Target, a peptidylprolyl isomerase: MSLQIEVTQKGNGDREAKAGDNVSVHYRGALASNGEKFDASHDRSKPLAFKLGAGQAIQGWDQGISGMVVGEKRKLTIPPSLGYGNQKVGPIPAGSILGTNQTVIPV

Starting nanobody: QVQLVESGGGLVQAGGSLRLSCAASGIILEDYLLAWYRQDPGKQRALVARIDRYGKTEYDDSVKGRFTISRDNAKNTVHLQMNSLKPEDTAVYYCNARRLLLNLEYWGQGTQVTVSS

Predicted starting complex, target first:
Amino acid sequence: MSLQIEVTQKGNGDREAKAGDNVSVHYRGALASNGEKFDASHDRSKPLAFKLGAGQAIQGWDQGISGMVVGEKRKLTIPPSLGYGNQKVGPIPAGSILGTNQTVIPV
Amino acid sequence: QVQLVESGGGLVQAGGSLRLSCAASGIILEDYLLAWYRQDPGKQRALVARIDRYGKTEYDDSVKGRFTISRDNAKNTVHLQMNSLKPEDTAVYYCNARRLLLNLEYWGQGTQVTVSS
């Protein structure tokens, strides 16, 4: 199964996030099977920062956030192979498909 | 530097209680999935209790009703209240913090719990 990427809002400007960039995102993560939220940056009123393409995030994020511009919103449907595979992680059952919505914000 | 430091372990008689604490520096635990694991000699670490950032808990069946995990985000700590202790609860207990969507996981050094009959 491959990563599904849907751009849900156009971004501002022309600089795309690339591997090696430090990116900052607001996001909401939910199980694709039932829509249940497992995490969201807005619950802590603070975006999440990480180095893109460096394996600091799950593979679905390294792949799916690449190419985003500031202000762009994407919905990612992340197969288990690019998420947590057959591993149960807290509220995320083994074999889960993850749905994440995120926007890149200025650092 | 990120550190998780457990405390509260020790020797206790069967039927007694202990409260384990885990204090973090270098990270804000509020953002983390928190857990206590135990390790028996020659075995892999096993989940004892877990609490997510929203307060939802999960327990191994062997400790349900006797152990309670809790988090104190203001003090940046996670705790395990261990009641009605049994000799089979004897193990090294580890604090664990994991950040969902990132590949960040931290472990404490472990604290020995010994329950005598």
């Amino acid at each position: 199964m491959s990563l599904q990427i849907e751009v849900t809002q156009k971004g501002n400007g022309d600089r795309e996030a690339k591997a090696g960039d430090n990116v900052s995102v607001h996001y909401r993560g939910a199980l694709a099977s039932n829509g249940e939220k497992f995490d969201a940056s807005h619950d802590r009123s603070k975006p999440l920062a990480f180095k893109l393409g460096a394996g600091q995030a799950i593979q679905g994020w390294d792949q799916g956030i690449s190419g985003m511009v500031v202000g762009e919103k994407r919905k990612l449907t992340i197969p288990p192979s690019l998420g947590y595979g057959n591993q149960k992680v807290g509220p995320i059952p083994a074999g889960s498909i993850l749905g994440t919505n995120q926007t890149v914000i200025p650092v | 530097q990120v550190q998780l430091v457990e405390s509260g372990g020790g020797l206790v008689q069967a039927g007694g209680s202990l409260r384990l604490s885990c204090a973090a520096s270098g990270i804000i635990l509020e953002d983390y999935l928190l857990a206590w694991y135990r390790q028996d000699p020659g075995k892999q670490r096993a989940l004892v209790a877990r609490i997510d950032r929203y307060g939802k808990t999960e327990y191994d069946d062997s400790v349900k009703g006797r152990f309670t995990i809790s988090r104190d985000n203001a003090k940046n700590t996670v705790h395990l209240q261990m009641n009605s202790l049994k000799p089979e609860d004897t193990a090294v207990y580890y604090c664990n913090a994991r950040r969902l969507l990132l590949n960040l996981e931290y472990w404490g050094q472990g604290t020995q719990v010994t329950v005598s009959s």

The site was a hydrophobic pocket lined by the target's Tyr27, Phe38, Ile58, Trp61 and Tyr84, next to a patch formed by Leu48, Phe50 and Ala57. Asp39, Asp43 and Arg44 made a charged rim, and a loop carried Lys88 to Ile92. The binder's CDR3 reached into the pocket, while CDR1 and CDR2 met the rim and loop. Numbering is sequential along each chain, not by an antibody scheme. All structures and outcomes here were computed, and none was measured in an assay. Each trial was compared with the template, the best design up to that point.

## Trial 1: position 99

The binder bearing Arg99Ser was predicted to stick to the target less well than the template. This CDR3 arginine had paired with the target's Asp39, hydrogen-bonded to Tyr27 and rested against Leu48. Serine only grazed Tyr84, and was probably too short to fill the same space.

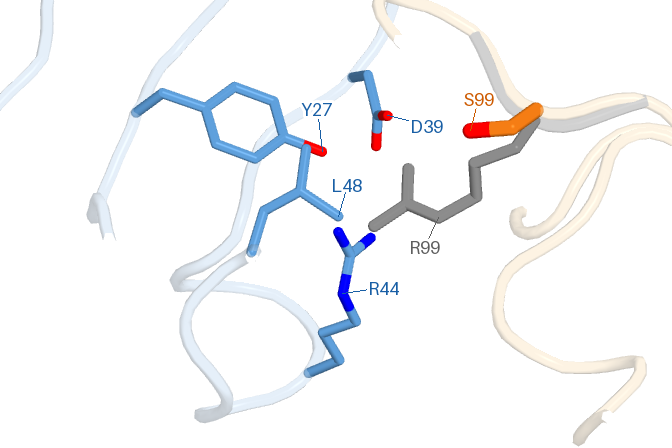
Arg99Ser near the target's Tyr27, Asp39 and Leu48, with the old side chain gray, the new one orange and target residues blue. Dashes in these pictures mark polar contacts in a single prediction; the text counts only contacts that most of the models share.

## Trial 2: positions 54 and 103

Introducing Tyr54Phe+Asn103Asp gave looser predicted binding. In CDR2, phenylalanine kept contact with the target's rim but lacked the tyrosine's hydrogen bonds to Asp43 and the Ala40 backbone. In CDR3, aspartate lost the asparagine's bonds to the backbone of the target's Gly55 and Ala57, plausibly because it has no amide to donate them. Either mutation could have been responsible.

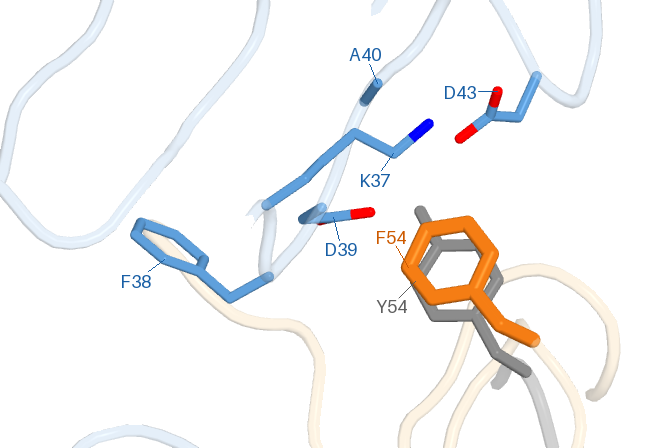
Tyr54Phe beside the target's Asp39, Ala40 and Asp43.

## Trial 3: position 54

With Tyr54Trp introduced, the modelled affinity held steady. Tryptophan also gave up both hydrogen bonds, but lay along the target's Lys37 to Ala40. Its broader ring may have compensated, so those bonds did not appear indispensable.

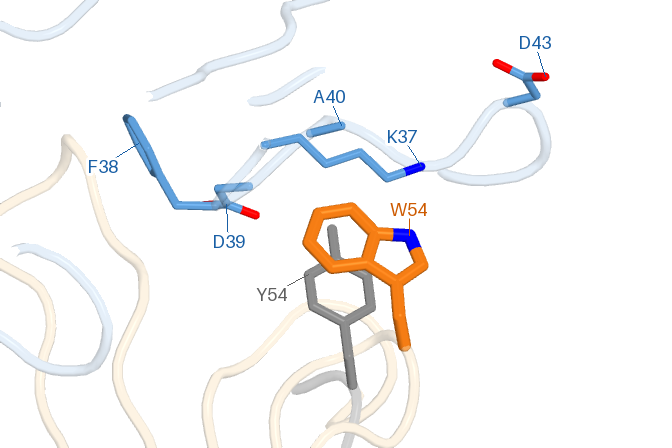
Tyr54Trp along the target's Lys37 to Ala40.

## Trial 4: position 100

The Leu100Trp binder was expected to hold the target more weakly than the template. This CDR3 leucine had touched the target's Pro91, and tryptophan added Phe38, Asp39, Tyr84, Val89 and Ile92. However, the binder's Arg99 lost its contacts with Tyr27 and Leu48, suggesting that the large ring disturbed its neighbor.

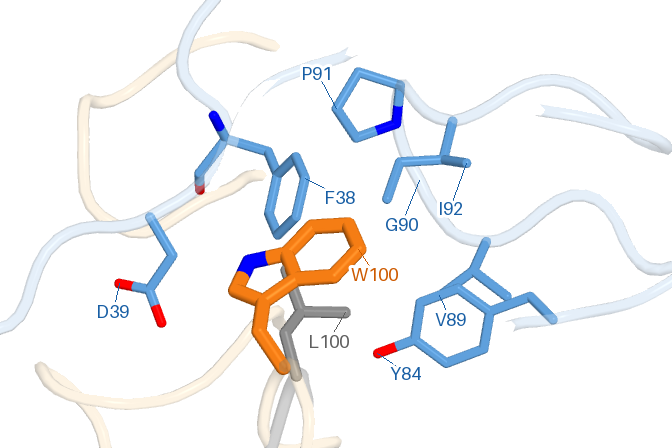
Leu100Trp among the target's Phe38, Tyr84, Pro91 and Ile92.

## Trial 5: positions 34 and 105

Leu34Val+Glu105Asp left predicted binding about the same. Neither position, in CDR1 and CDR3 respectively, touched the target consistently before or after. The binder's Arg99 lost its salt bridge to Asp39 at no evident cost, so that bridge alone probably did not explain trial 1.

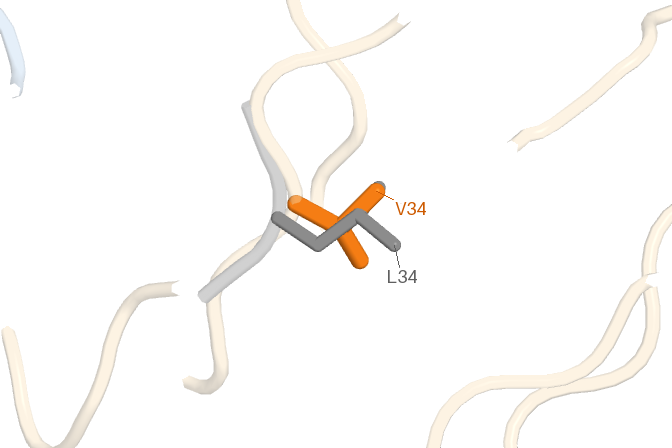
Leu34Val, with no target residue close enough to be drawn.

## Trial 6: positions 53 and 54

With Arg53Gln+Tyr54Trp, the computed affinity was essentially unchanged. In CDR2, Arg53 had formed a salt bridge with the target's Asp39 while sitting near the like-charged Arg44. Glutamine instead hydrogen-bonded to Asp39 and the Ala40 backbone, and tryptophan packed as in trial 3. Position 53 did not seem to need a positive charge.

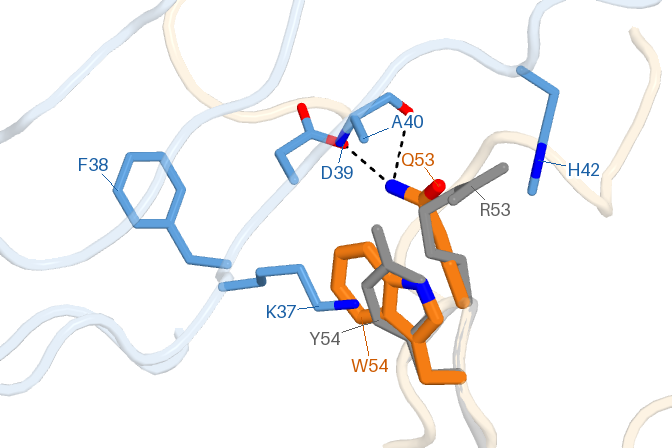
Arg53Gln+Tyr54Trp near the target's Phe38, Asp39 and Ala40, with the old binder laid onto the new pose.

## Trial 7: position 33

The binder carrying Leu33Met was predicted to stick as well as the template. Methionine in CDR1 covered the target's Val89 and Gly90 just as leucine had, consistent with a surface that accepts either nonpolar chain.

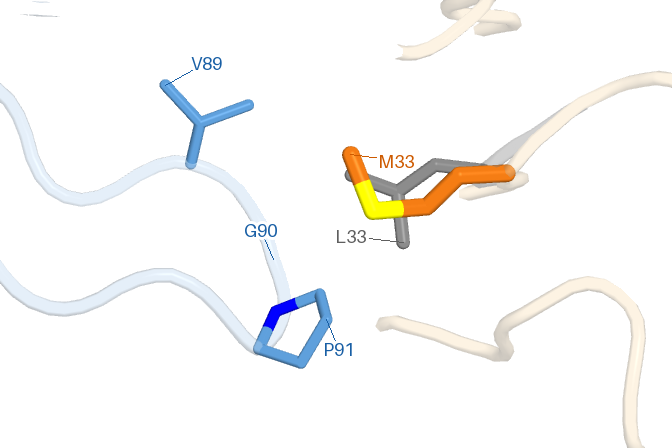
Leu33Met against the target's Val89, Gly90 and Pro91.

## Trial 8: position 100

Introducing Leu100Ile gave steady binding in the model. Isoleucine kept the contact with the target's Pro91 and added Phe38. Being the same size as leucine, it presumably fitted without the disturbance seen with tryptophan.

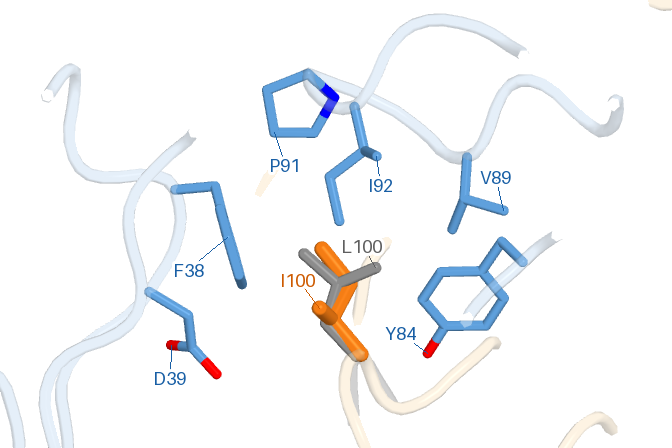
Leu100Ile near the target's Phe38 and Pro91.

## Trial 9: position 53

With Arg53Tyr introduced, the predicted affinity rose. Tyrosine still lay against the target's Asp39 and Arg44, giving up the salt bridge but also removing the repulsion. The binder's Leu100 gained contact with Phe38, Tyr84 and Ile92. Since glutamine had removed the charge without a gain, albeit alongside Tyr54Trp, the ring's packing probably contributed. This design became the template.

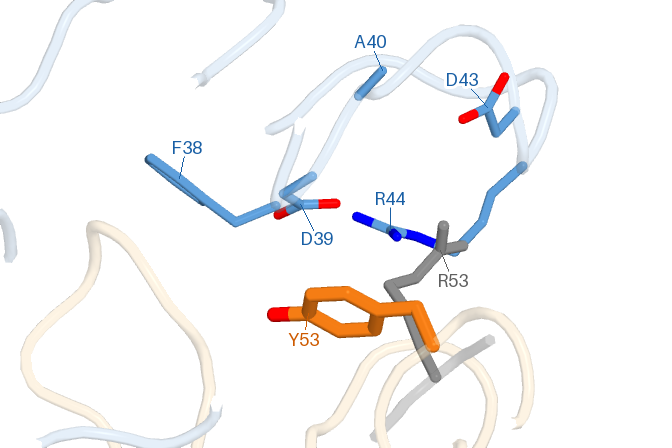
Arg53Tyr beside the target's Asp39 and Arg44.

## Trial 10: positions 33 and 101

The binder bearing Leu33Arg+Leu101Thr was predicted to stick far worse than the template. Leu33 had rested on the target's Pro91, and Leu101 in CDR3 had filled the pocket against Tyr27, Phe38 and Trp61. The model could not place the mutant reliably, so its contacts were unknown. A charge against the nonpolar loop or a small polar group in the pocket could each have hurt.

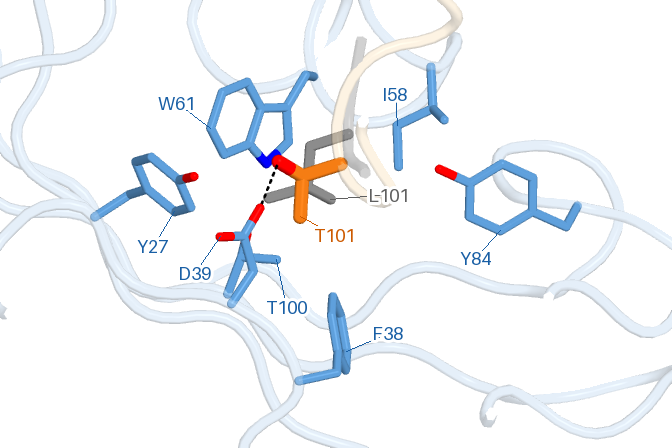
Leu101Thr with the target's Tyr27, Phe38, Trp61 and Tyr84.

## Trial 11: positions 50 and 102

Introducing Arg50Met+Leu102Met gave tighter predicted binding. In CDR2, Met50 kept the arginine's contact with the target's Gly90 without putting a positive charge near Lys88. In CDR3, Met102 covered Leu48, Phe50 and Ala57 as leucine had, and also reached Gln56. Charge relief and longer reach were both plausible causes, and this trial could not separate them. Both mutations joined Tyr53 in the new template.

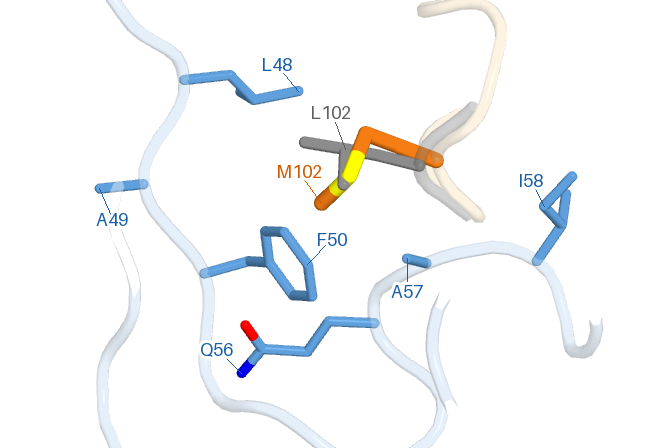
Leu102Met against the target's Leu48, Phe50, Gln56 and Ala57.

## Trial 12: position 100

With Leu100Lys, the modelled affinity fell sharply. Lysine still touched the target's Phe38 and Pro91 and hydrogen-bonded to the Phe38 backbone, but lost Ile92. That bond probably could not repay the cost of placing a charge among nonpolar side chains.

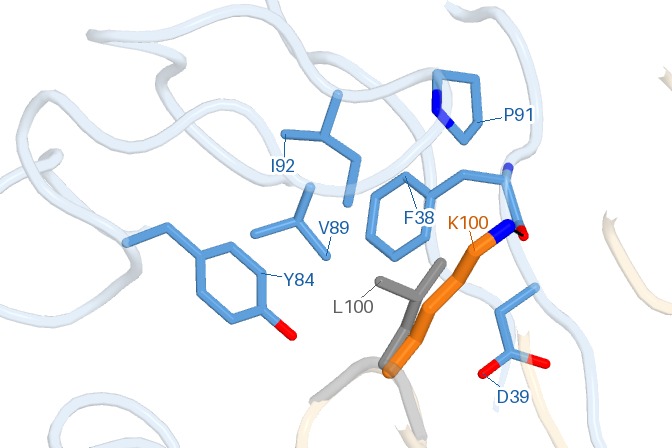
Leu100Lys among the target's Phe38, Pro91 and Ile92.

## Trial 13: positions 53 and 101

The Tyr53Phe+Leu101Ile binder was expected to stick less well than the template. Phenylalanine kept contact with the target's Asp39 but lost Arg44. Isoleucine retained the backbone hydrogen bonds to Ile58 and Tyr84, but traded packing on Tyr27 and Thr100 for Ile58. The missing hydroxyl, the shifted branch or both may have spoiled the fit.

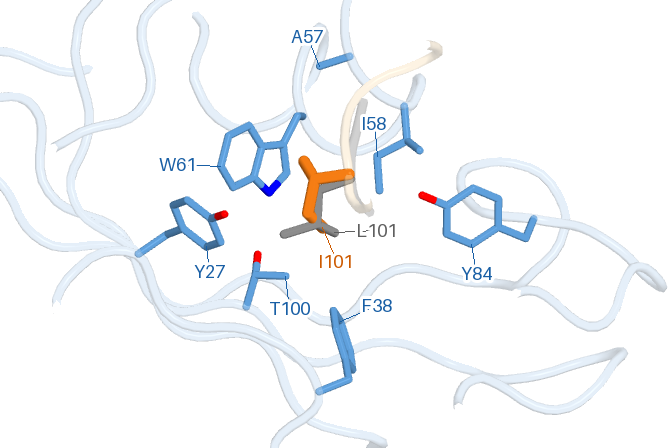
Leu101Ile among the target's Tyr27, Phe38, Ile58 and Trp61.

## Trial 14: positions 54 and 102

Introducing Tyr54Phe+Met102Leu loosened binding in the model. Phenylalanine again lacked the hydrogen bonds to the target's Ala40 and Asp43, and the restored leucine no longer reached Gln56. The result fitted a benefit from Met102 but did not establish one, since Tyr54Phe was never tried alone.

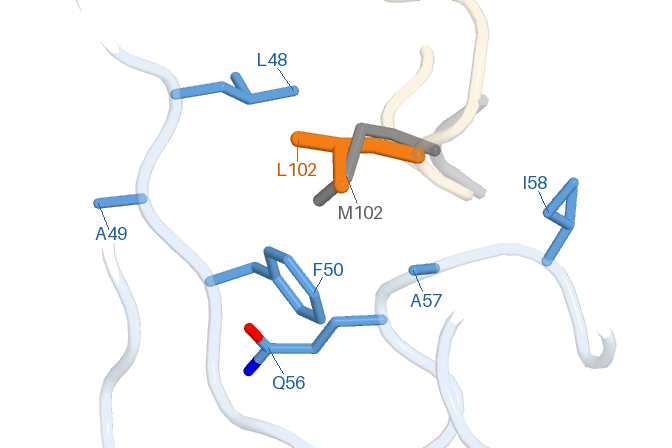
Met102Leu beside the target's Leu48, Phe50, Gln56 and Ala57.

## Trial 15: positions 31 and 100

With Asp31Tyr+Leu100Phe introduced, the predicted affinity fell. In CDR1, Asp31 had formed salt bridges with the target's Arg44 and Lys46, whereas tyrosine merely leaned on Arg44. Phenylalanine added contacts with Asp39 and Val89, echoing tryptophan in trial 4. Lost charge pairing or excess bulk could have explained the drop.

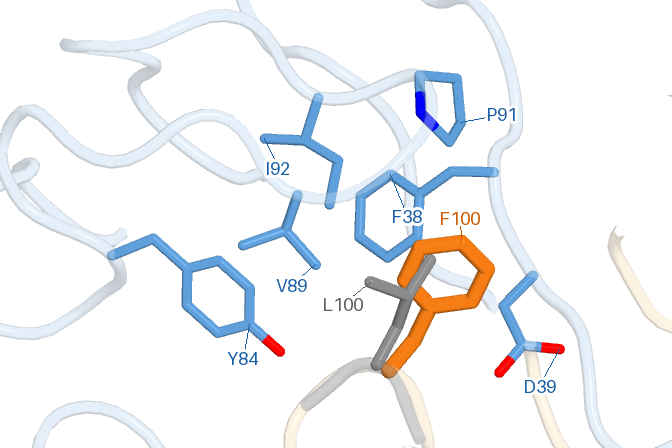
Leu100Phe among the target's Phe38, Val89, Pro91 and Ile92.

## Trial 16: positions 101 and 103

The binder bearing Leu101Gly+Asn103Leu was predicted to hold the target more weakly than the template. Glycine preserved the backbone hydrogen bonds but had no side chain for the pocket. Leu103 packed against the target's Gln56, Ala57, Ile58 and Tyr84, while losing the asparagine's bonds to Gly55 and Ala57. The new packing apparently did not offset the combined losses.

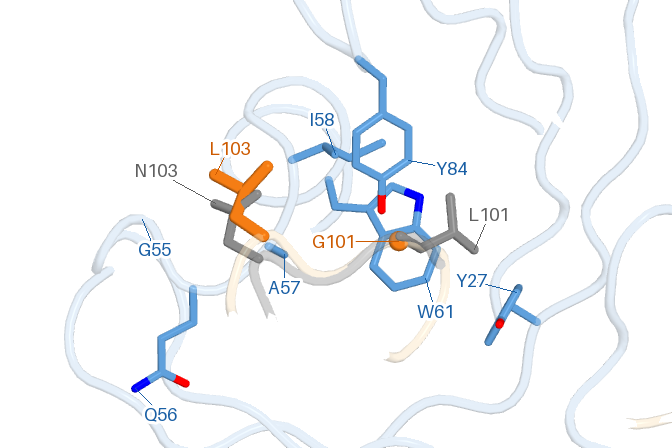
Leu101Gly+Asn103Leu near the target's Tyr27, Gly55 to Ile58, Trp61 and Tyr84.

## The resulting design

The best design came from trial 11 and carried Arg50Met+Arg53Tyr+Leu102Met. It was predicted to bind far better than the starting nanobody, with moderate confidence in the modelled interface.

Final sequence: QVQLVESGGGLVQAGGSLRLSCAASGIILEDYLLAWYRQDPGKQRALVAMIDYYGKTEYDDSVKGRFTISRDNAKNTVHLQMNSLKPEDTAVYYCNARRLLMNLEYWGQGTQVTVSS

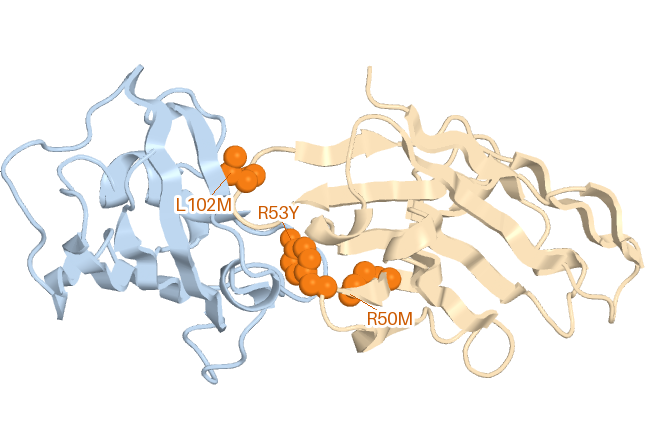
The final complex, with the target pale blue, the binder pale orange and the side chains that differ from the start as orange spheres.

## What the target wants

The predictions favored a hydrophobic CDR3 tip: leucine or isoleucine at 100 against the target's Phe38 and Pro91, leucine at 101 in the pocket, and methionine at 102 over Leu48 and Phe50. On either side, they favored keeping the long Arg99 and the hydrogen-bonding Asn103. In CDR2, they favored tyrosine at 53, tyrosine or tryptophan at 54 and uncharged methionine at 50. In CDR1, they supported an acid at 31, facing the target's Arg44 and Lys46, and leucine or methionine at 33. The evidence for 31, 50, 101, 102 and 103 came only from paired mutations.

The clearest things to avoid were lysine or tryptophan at 100 and serine at 99. Every design that replaced Leu101 or Asn103, or put phenylalanine at 53 or 54, also had weaker predicted binding. Overall, the predictions favored side chains matched to the site in size and charge over those that simply touched more of it.